Side-chain replacements in a minibinder for an Aerococcus carboxylesterase

The target was a carboxylesterase from Aerococcus, an enzyme of a class that hydrolyses ester bonds. Its binding site was formed mostly by helices and loops, with a mixture of hydrophobic, polar and charged side chains.

Target sequence: MQKQESFYFTGDNEVAVLLFHAYTGTTADVRMTGRALNREGYTVYCHNLTGHGTGRVEDILAADPSDWIEDARQALAFIKSQGYDKLAVFGLSLGGSIATKLFIEEESQFIAAGSFCTPIMTTNIEETNVGKAFMAMARNVKEKEGFSGEVLEAELKDIEADLSLSLEKINRFNNSMHSQLGTITKPYFIAEAGQDELVGDNSGRLLKEAMPNAQVTLAHFEDSGHVITVGKAHQAFEQALIEFLNQVV

Starting binder, 65 residues: MGIYMNRKEFLKFLAIIFKAIQNAKSDIERQDVIQVAKEYAVQNIYMEELEKFLKEVEKEFPQLF

In silico complex, binder last:
Amino acid sequence: MQKQESFYFTGDNEVAVLLFHAYTGTTADVRMTGRALNREGYTVYCHNLTGHGTGRVEDILAADPSDWIEDARQALAFIKSQGYDKLAVFGLSLGGSIATKLFIEEESQFIAAGSFCTPIMTTNIEETNVGKAFMAMARNVKEKEGFSGEVLEAELKDIEADLSLSLEKINRFNNSMHSQLGTITKPYFIAEAGQDELVGDNSGRLLKEAMPNAQVTLAHFEDSGHVITVGKAHQAFEQALIEFLNQVV
Amino acid sequence: MGIYMNRKEFLKFLAIIFKAIQNAKSDIERQDVIQVAKEYAVQNIYMEELEKFLKEVEKEFPQLF
């Protein structure tokens, strides 16, 4: 099966949308979201974050937030090179943190931004279920690579140590934005999931409270898990995002 | 979903995929949904389950393929 490192859906209106996927994810996280926006006439672009989509957990662990914000700057440069100057940016989970940081850095380039199930204000990522979920994935990947028994457990112990350092870096990245959130005055969309098994059910409410000057739209999806974009509420989520963006443009 | 789905969770995800296939507004949107399912199956090591699922959907709803 051919890997999809990026998607670029050209639309027929003048607005382009950048999307970013979740930690350990790929562009697949947001492909359905991108297609829903494209149906409404929007151009949409998403590229795999550095270290993602390679099939190796070590590649994810070798990357860090400075790599991912540079990926975001390159995505912005790409979409501008295609002739778009009315832009919006969104992301799922970690991708929402990246979208928000890019939005703060390049505020004049964007008409709107947003984040989905993004733990900018939910404190320590290390204290969430993200680590457990990563280690379950890592076990499956290493077993597929042929590791078993004591060799597998030794590999996983090394992976867990590297993961601890990576989660600490992500936590610092999220915290670094706290003093900048008050500078956001433009429309900002927040989605949160009521059954979010990774970051809790109030990530969006906490973020909204940290954005007193933004024109916030907060959408809560009580029956959704963390990956809201492909979960059981995905259609309602898509509609809410479309309605938000249509009102901005 | 998140980072990892066990097999039970993946089968529940396929039910969501089935509804998304049925609700797709065009052939290109339907292929996008299938592509998402394939990428999650590879990521979570469930390609055999996905292949069985798609064969069953094609058998019952050949007009979607």
């Amino acid at each position: 099966m051919q890997k999809q490192e990026s998607f670029y859906f050209t639309g027929d209106n003048e607005v382009a949308v950048l999307l970013f996927h979740a930690y350990t994810g790929t562009t697949a996280d947001v492909r359905m979201t991108g297609r829903a926006l494209n149906r409404e006439g929007y151009t949409v672009y998403c590229h795999n974050l550095t270290g993602h989509g390679t099939g190796r957990v070590e590649d994810i662990l070798a990357a860090d937030p400075s790599d991912w914000i540079e990926d975001a700057r390159q995505a912005l440069a790409f979409i501008k090179s295609q002739g778009y100057d009315k832009l919006a940016v969104f992301g799922l989970s970690l991708g929402g943190s990246i979208a928000t940081k890019l939005f703060i850095e390049e505020e004049s380039q964007f008409i709107a931004a947003g984040s989905f199930c993004t733990p900018i204000m939910t404190t320590n990522i290390e204290e969430t279920n993200v680590g457990k979920a990563f280690m379950a994935m890592a076990r499956n990947v290493k077993e597929k690579e042929g590791f078993s028994g004591e060799v597998l457990e030794a590999e996983l112990k090394d992976i867990e140590a590297d993961l601890s350092l990576s989660l600490e870096k992500i936590n610092r990245f999220n915290n670094s934005m706290h003093s900048q959130l008050g500078t956001i005055t433009k429309p900002y969309f927040i989605a949160e999931a009521g059954q979010d098994e990774l970051v809790g059910d109030n990530s969006g409410r906490l973020l909204k409270e940290a954005m007193p000057n933004a024109q916030v739209t907060l959408a809560h999806f009580e029956d959704s898990g963390h990956v809201i974009t492909v979960g059981k509420a995905h259609q309602a989520f898509e509609q809410a995002l479309i309605e938000f963006l249509n009102q901005v443009v | 979903m998140g980072i990892y789905m066990n097999r039970k969770e993946f089968l529940k995800f396929l039910a969501i995929i089935f509804k998304a296939i049925q609700n797709a507004k065009s052939d290109i949107e339907r292929q996008d949904v299938i592509q998402v399912a394939k990428e999650y199956a590879v990521q979570n090591i469930y390609m055999e389950e996905l292949e069985k699922f798609l064969k069953e959907v094609e058998k019952e709803f050949p007009q979607l393929f």

The binder's first helix lay against the target loop V230 to K232, and its second ran along target T24 to R39. Binder loops reached the target helix bearing M137, N140 and K144. All structures and binding outcomes here were predicted by a model, and none was measured.

Each mutant was made from the best design so far, called the reference, and compared with it. Residues belong to the binder unless marked as the target's.

1. Q43->K left predicted affinity about the same. Q43, in the second helix, had hydrogen-bonded to the backbone of target T24, whereas lysine found no lasting partner. I3 also lost contact with target T24, but new hydrogen bonds joined the G2 backbone to target T24 and N23 to target Q235. Gains and losses may have cancelled, and the start remained the reference.

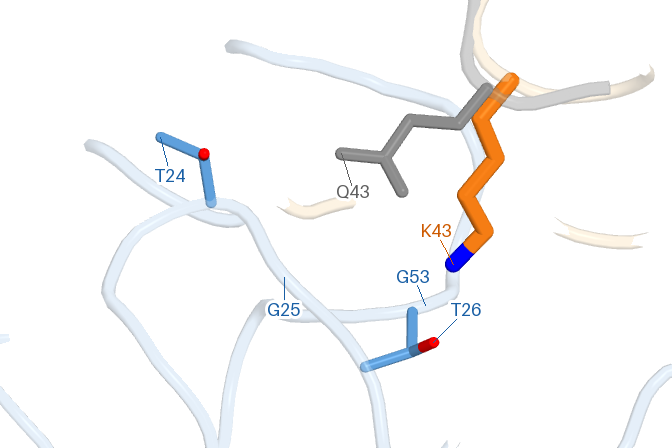
Q43->K beside target T24, G25 and T26, with the old side chain in gray, the new one in orange and target residues in blue. In every panel, a dashed line is a polar contact in that particular model; only those that persist from model to model count as bonds in the text.

2. I3->Y + Y40->V scored far below the reference. In the N-terminal loop, I3 had rested against target T24 and M137; tyrosine instead met target V227 and hydrogen-bonded to target D29. That aspartate had been the partner of Y40 in the second helix. The short, nonpolar valine kept neither this bond nor the contact with target V230. Either replacement could have caused the drop.

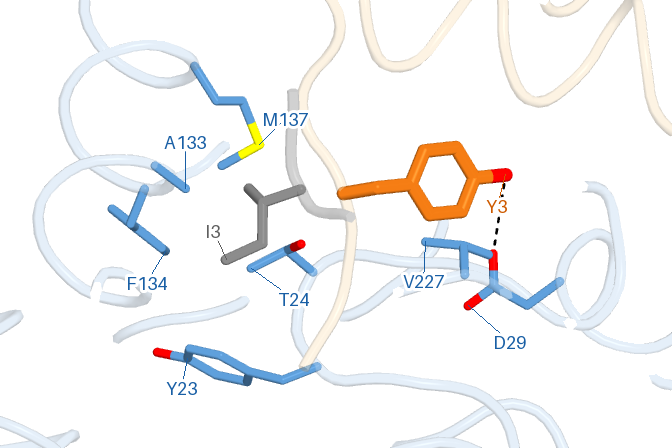
I3->Y with target T24, D29, M137 and V227.

3. V36->W was a much poorer predicted binder. V36, midway along the second helix, had nestled among target A28, R31 and M32. The mutant could not be placed reliably on the target, so its contacts were unknown. The indole ring was probably too bulky for a space that suited valine.

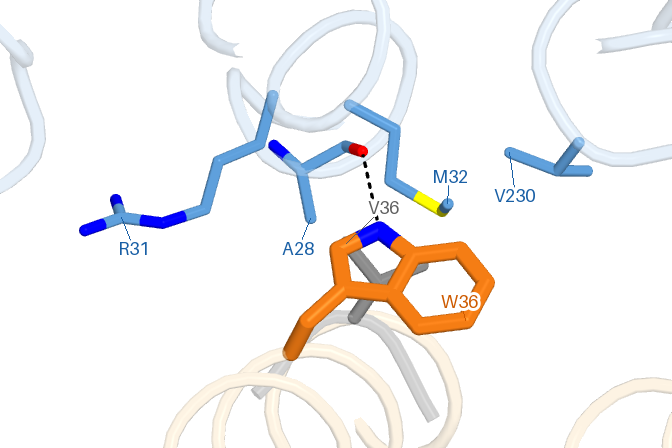
V36->W with target A28, R31, M32 and V230.

4. With V36->E, predicted affinity fell sharply. Glutamate formed salt bridges with target R31 and R35, but the binder shifted. D32 lost its salt bridge and packing with target R31, and E29 came away from target R35. Fresh contacts by M1, I3 and I17 evidently did not compensate. The new charge may have competed for arginines that D32 already engaged.

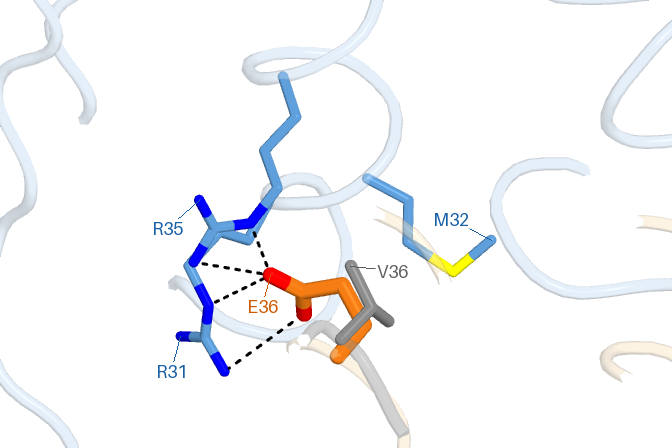
V36->E near target R31, M32 and R35, with the old binder superimposed on the new pose.

5. V36->D + E39->D was expected to be a far weaker binder. No trustworthy arrangement of the complex emerged. Aspartate put a charge where valine had made nonpolar contacts. Shortening E39, a turn further along, may also have cost its hydrogen bond to target T26 and its packing against target A28. The two effects could not be separated.

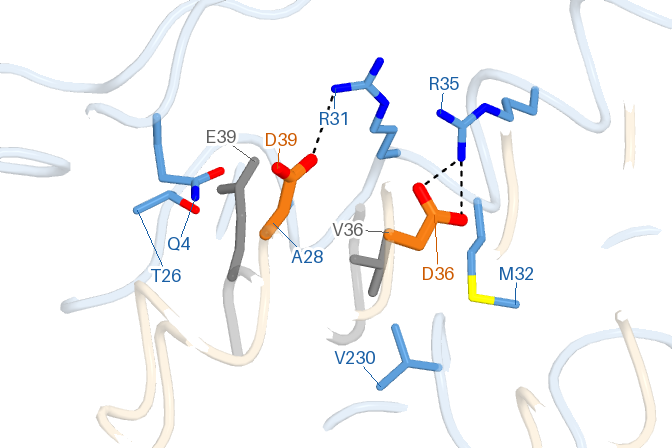
V36->D + E39->D with target T26, A28, R31 and M32.

6. I3->F scored about level with the reference and was not kept. Phenylalanine stayed against target T24 and exchanged target M137 for target A133 and L198. This largely hydrophobic patch apparently had room for a nonpolar ring but offered no advantage for it.

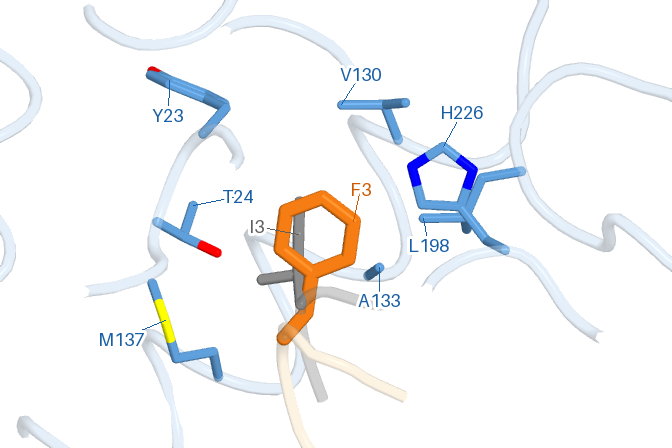
I3->F with target T24, A133, M137 and L198.

7. I45->D increased predicted affinity. In the loop after the second helix, isoleucine had lain against target N140 and K144. Aspartate kept only the lysine contact, and the V42 backbone gained a hydrogen bond to the same lysine. A carboxylate plausibly suited this positively charged neighbour better than a hydrocarbon did. The mutant became the reference.

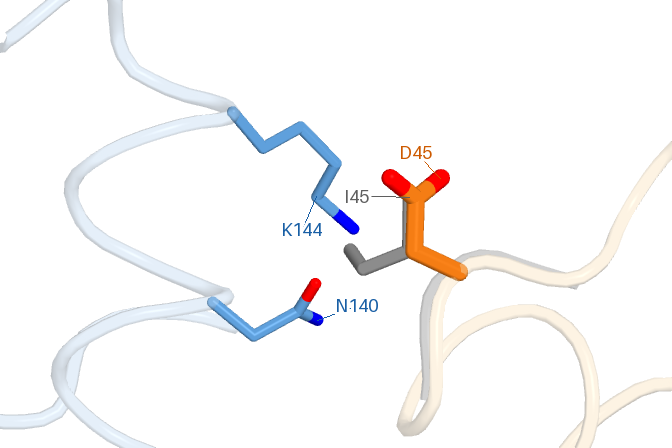
I45->D beside target N140 and K144.

8. For I3->Y + E29->I, predicted affinity decreased greatly. Tyrosine gave up isoleucine's contacts with target T24, F134 and M137 and only grazed target V227. In the second helix, I29 touched target R39 but could not reproduce glutamate's salt bridge to it, and K25 lost contact with that arginine too. Both mutants containing Y3 had fared badly, although neither tested it alone.

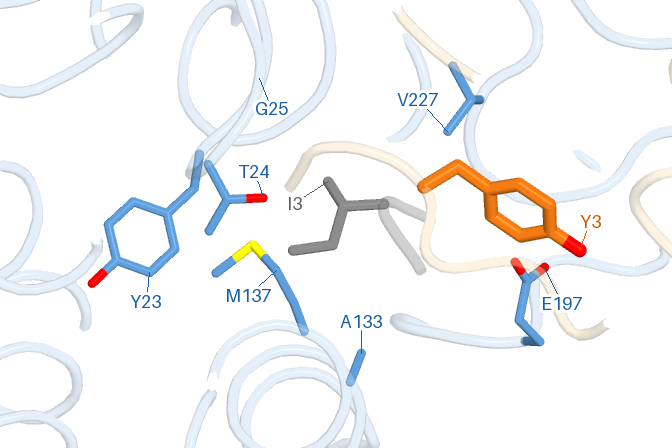
I3->Y with target T24, A133, M137 and V227.

9. D32->W + Q35->T was a far poorer predicted binder. In the second helix, D32 had formed salt bridges with target R31 and R35, while Q35 had hydrogen-bonded to the backbone of target Q2 and leaned on target Q4. The mutant's placement was too uncertain to interpret. Putting a bulky neutral ring beside the arginines in place of an acid was a plausible cause, but the shorter threonine may have contributed.

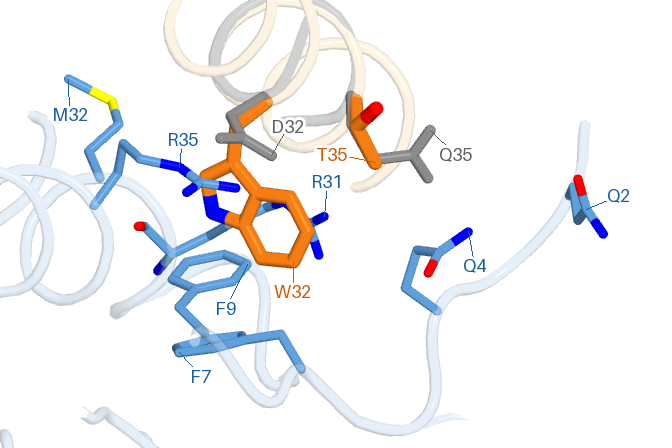
D32->W + Q35->T near target Q2, Q4, R31 and R35, with the mutant superimposed on the earlier design's pose.

10. With M1->G + Q43->K, predicted affinity rose. M1 had only brushed target V227, and glycine was similarly marginal near target E197. However, the G2 backbone now hydrogen-bonded to target E197, and I3 reached target L198. K43 kept the backbone hydrogen bond to target T24 and added packing and hydrogen bonding with that threonine. Since Q43->K alone had been neutral in an earlier background, the gain may have come from a more flexible N-terminus or from the combination. Both replacements were carried forward.

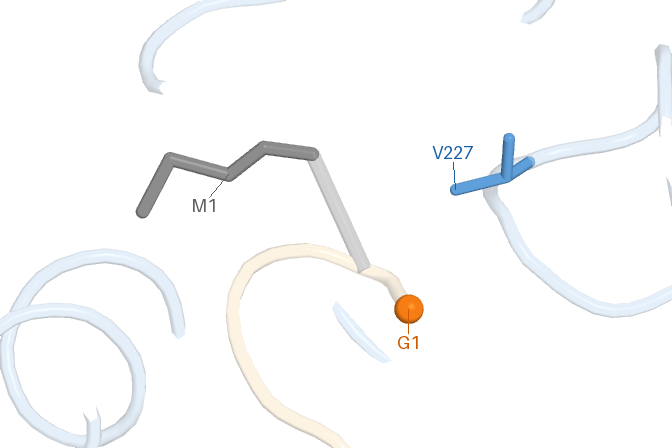
M1->G near target V227, with the old binder superimposed on the new pose.

11. I3->F + I16->T scored below the reference. Phenylalanine kept most of isoleucine's partners, trading target M137 for target Y23, while Y4 lost target A136. In the first helix, I16 had pressed against target G231 and K232, but the smaller, polar threonine only skimmed that region, although I17 gained contact with target M32. The earlier neutrality of I3->F made I16->T the likelier cause, though the background had since changed.

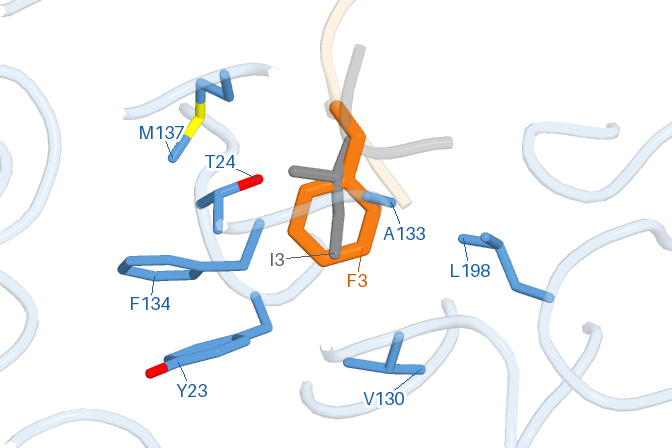
I3->F with target Y23, T24, V130, A133, M137 and L198.

12. Y40->R was expected to be a much weaker binder. Tyrosine had contacted target A28 and V230 and hydrogen-bonded to target D29. Arginine retained only target V230 and, despite its charge, made no salt bridge with the aspartate. Q35 and V36 gained contacts, but I3 lost target V130 and Y4 lost target M137 and N140. As with Y40->V, the result was consistent with a need for tyrosine's ring and well-placed hydroxyl.

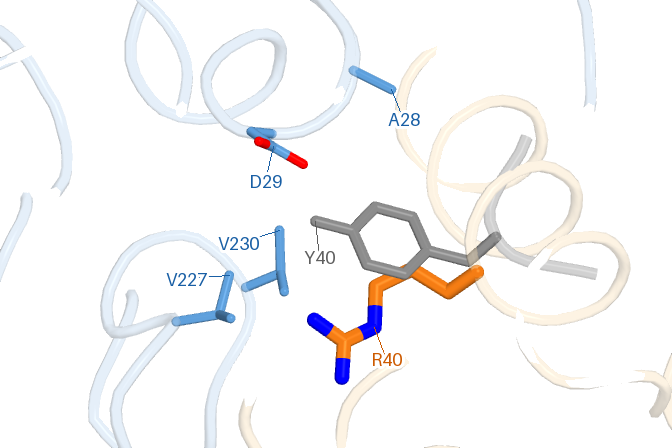
Y40->R with target A28, D29, V227 and V230.

13. I17->M + V42->N was a better predicted binder. In the first helix, I17 had scarcely reached target M32, whereas the longer, flexible methionine settled against target M32 and V230. N42, in the second helix, lay against target M1 as valine had. D32 added packing with target R35, and Q35 engaged target Q4 and the backbone of target Q2. Fuller hydrophobic packing was a reasonable explanation, but neither replacement was tested alone. Both entered the reference.

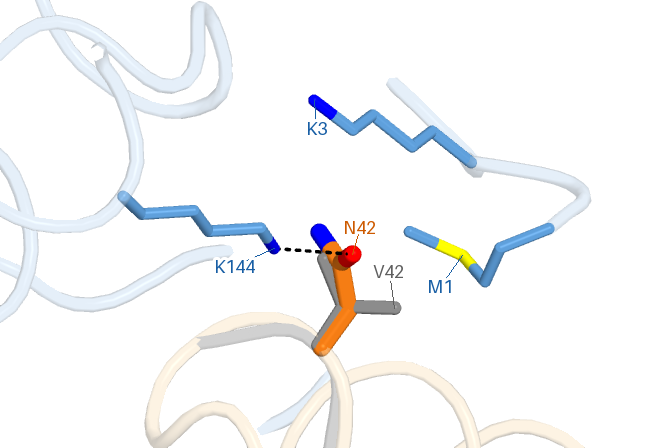
V42->N with target M1, K3 and K144.

14. On V36->K, predicted affinity fell steeply. Valine had sat against target R31 and M32, and the mutant had no dependable binding position. A long, positive side chain was probably ill suited to a confined spot beside an arginine.

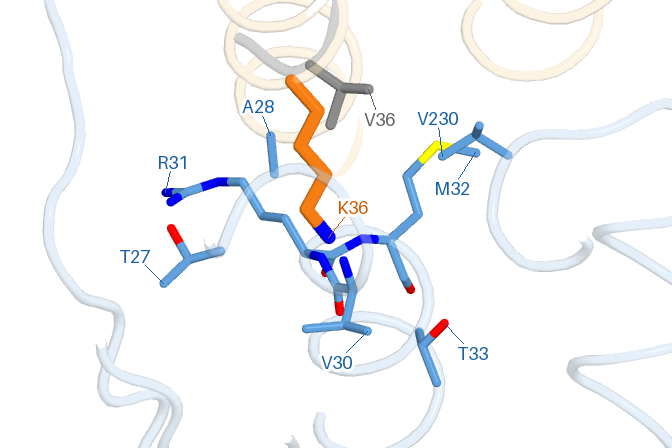
V36->K near target A28, R31, M32 and V230, with the mutant superimposed on the earlier design's pose.

15. V36->L + K38->Y scored far below the reference. Leucine met target A28 and V230 instead of target R31 and M32. Nearby, K38 had made only glancing contact with target M1, and tyrosine made none that persisted. I3 also lost target V130 and L198, and Q35 lost its hydrogen bond to target Q2. Even modest extra bulk at position 36 may have disturbed the fit, although an effect of Y38 could not be excluded.

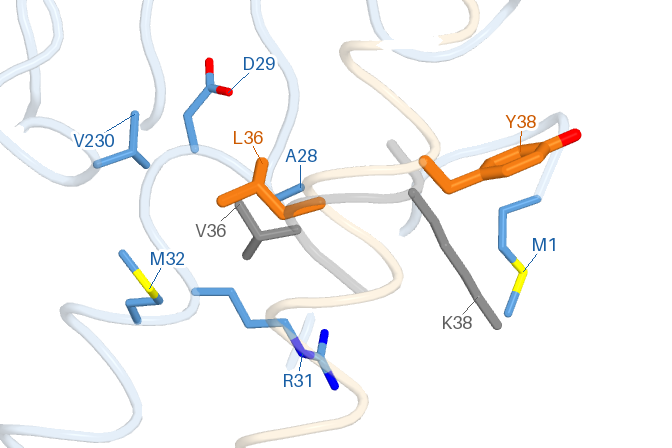
V36->L + K38->Y with target M1, A28, R31, M32 and V230.

The best design was mutant 13, which scored far above the start and had a confidently predicted interface. It carried M1->G + I17->M + V42->N + Q43->K + I45->D.

Final sequence: GGIYMNRKEFLKFLAIMFKAIQNAKSDIERQDVIQVAKEYANKNDYMEELEKFLKEVEKEFPQLF

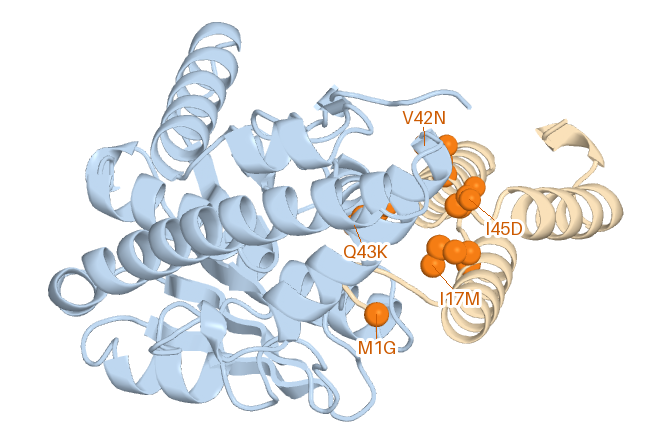
The final complex, with the target in pale blue, the binder in pale orange and side chains that differ from the start as orange spheres.

Against this target, the predictions favored a second helix with a small hydrophobic valine at position 36, facing target R31 and M32, and a tyrosine at 40 spanning target A28, D29 and V230. Acids at 29, 32 and 45 paired with the target's positive charges: R39, R31 with R35, and K144, respectively. Long polar side chains at 35, 39 and 43 supplied hydrogen bonds to the target's N-terminus and to target T26 and T24.

Hydrophobic packing completed the favored interface. I3 and Y4 covered the patch around target M137, with phenylalanine tolerated at 3, while F13, I16 and M17 covered the target V230 loop and target M32. The predictions argued most clearly against bulk or either charge at 36 and against arginine at 40. Paired replacements also suggested, less certainly, avoiding tyrosine at 3, a small polar residue at 16, and loss of the acids at 29 and 32.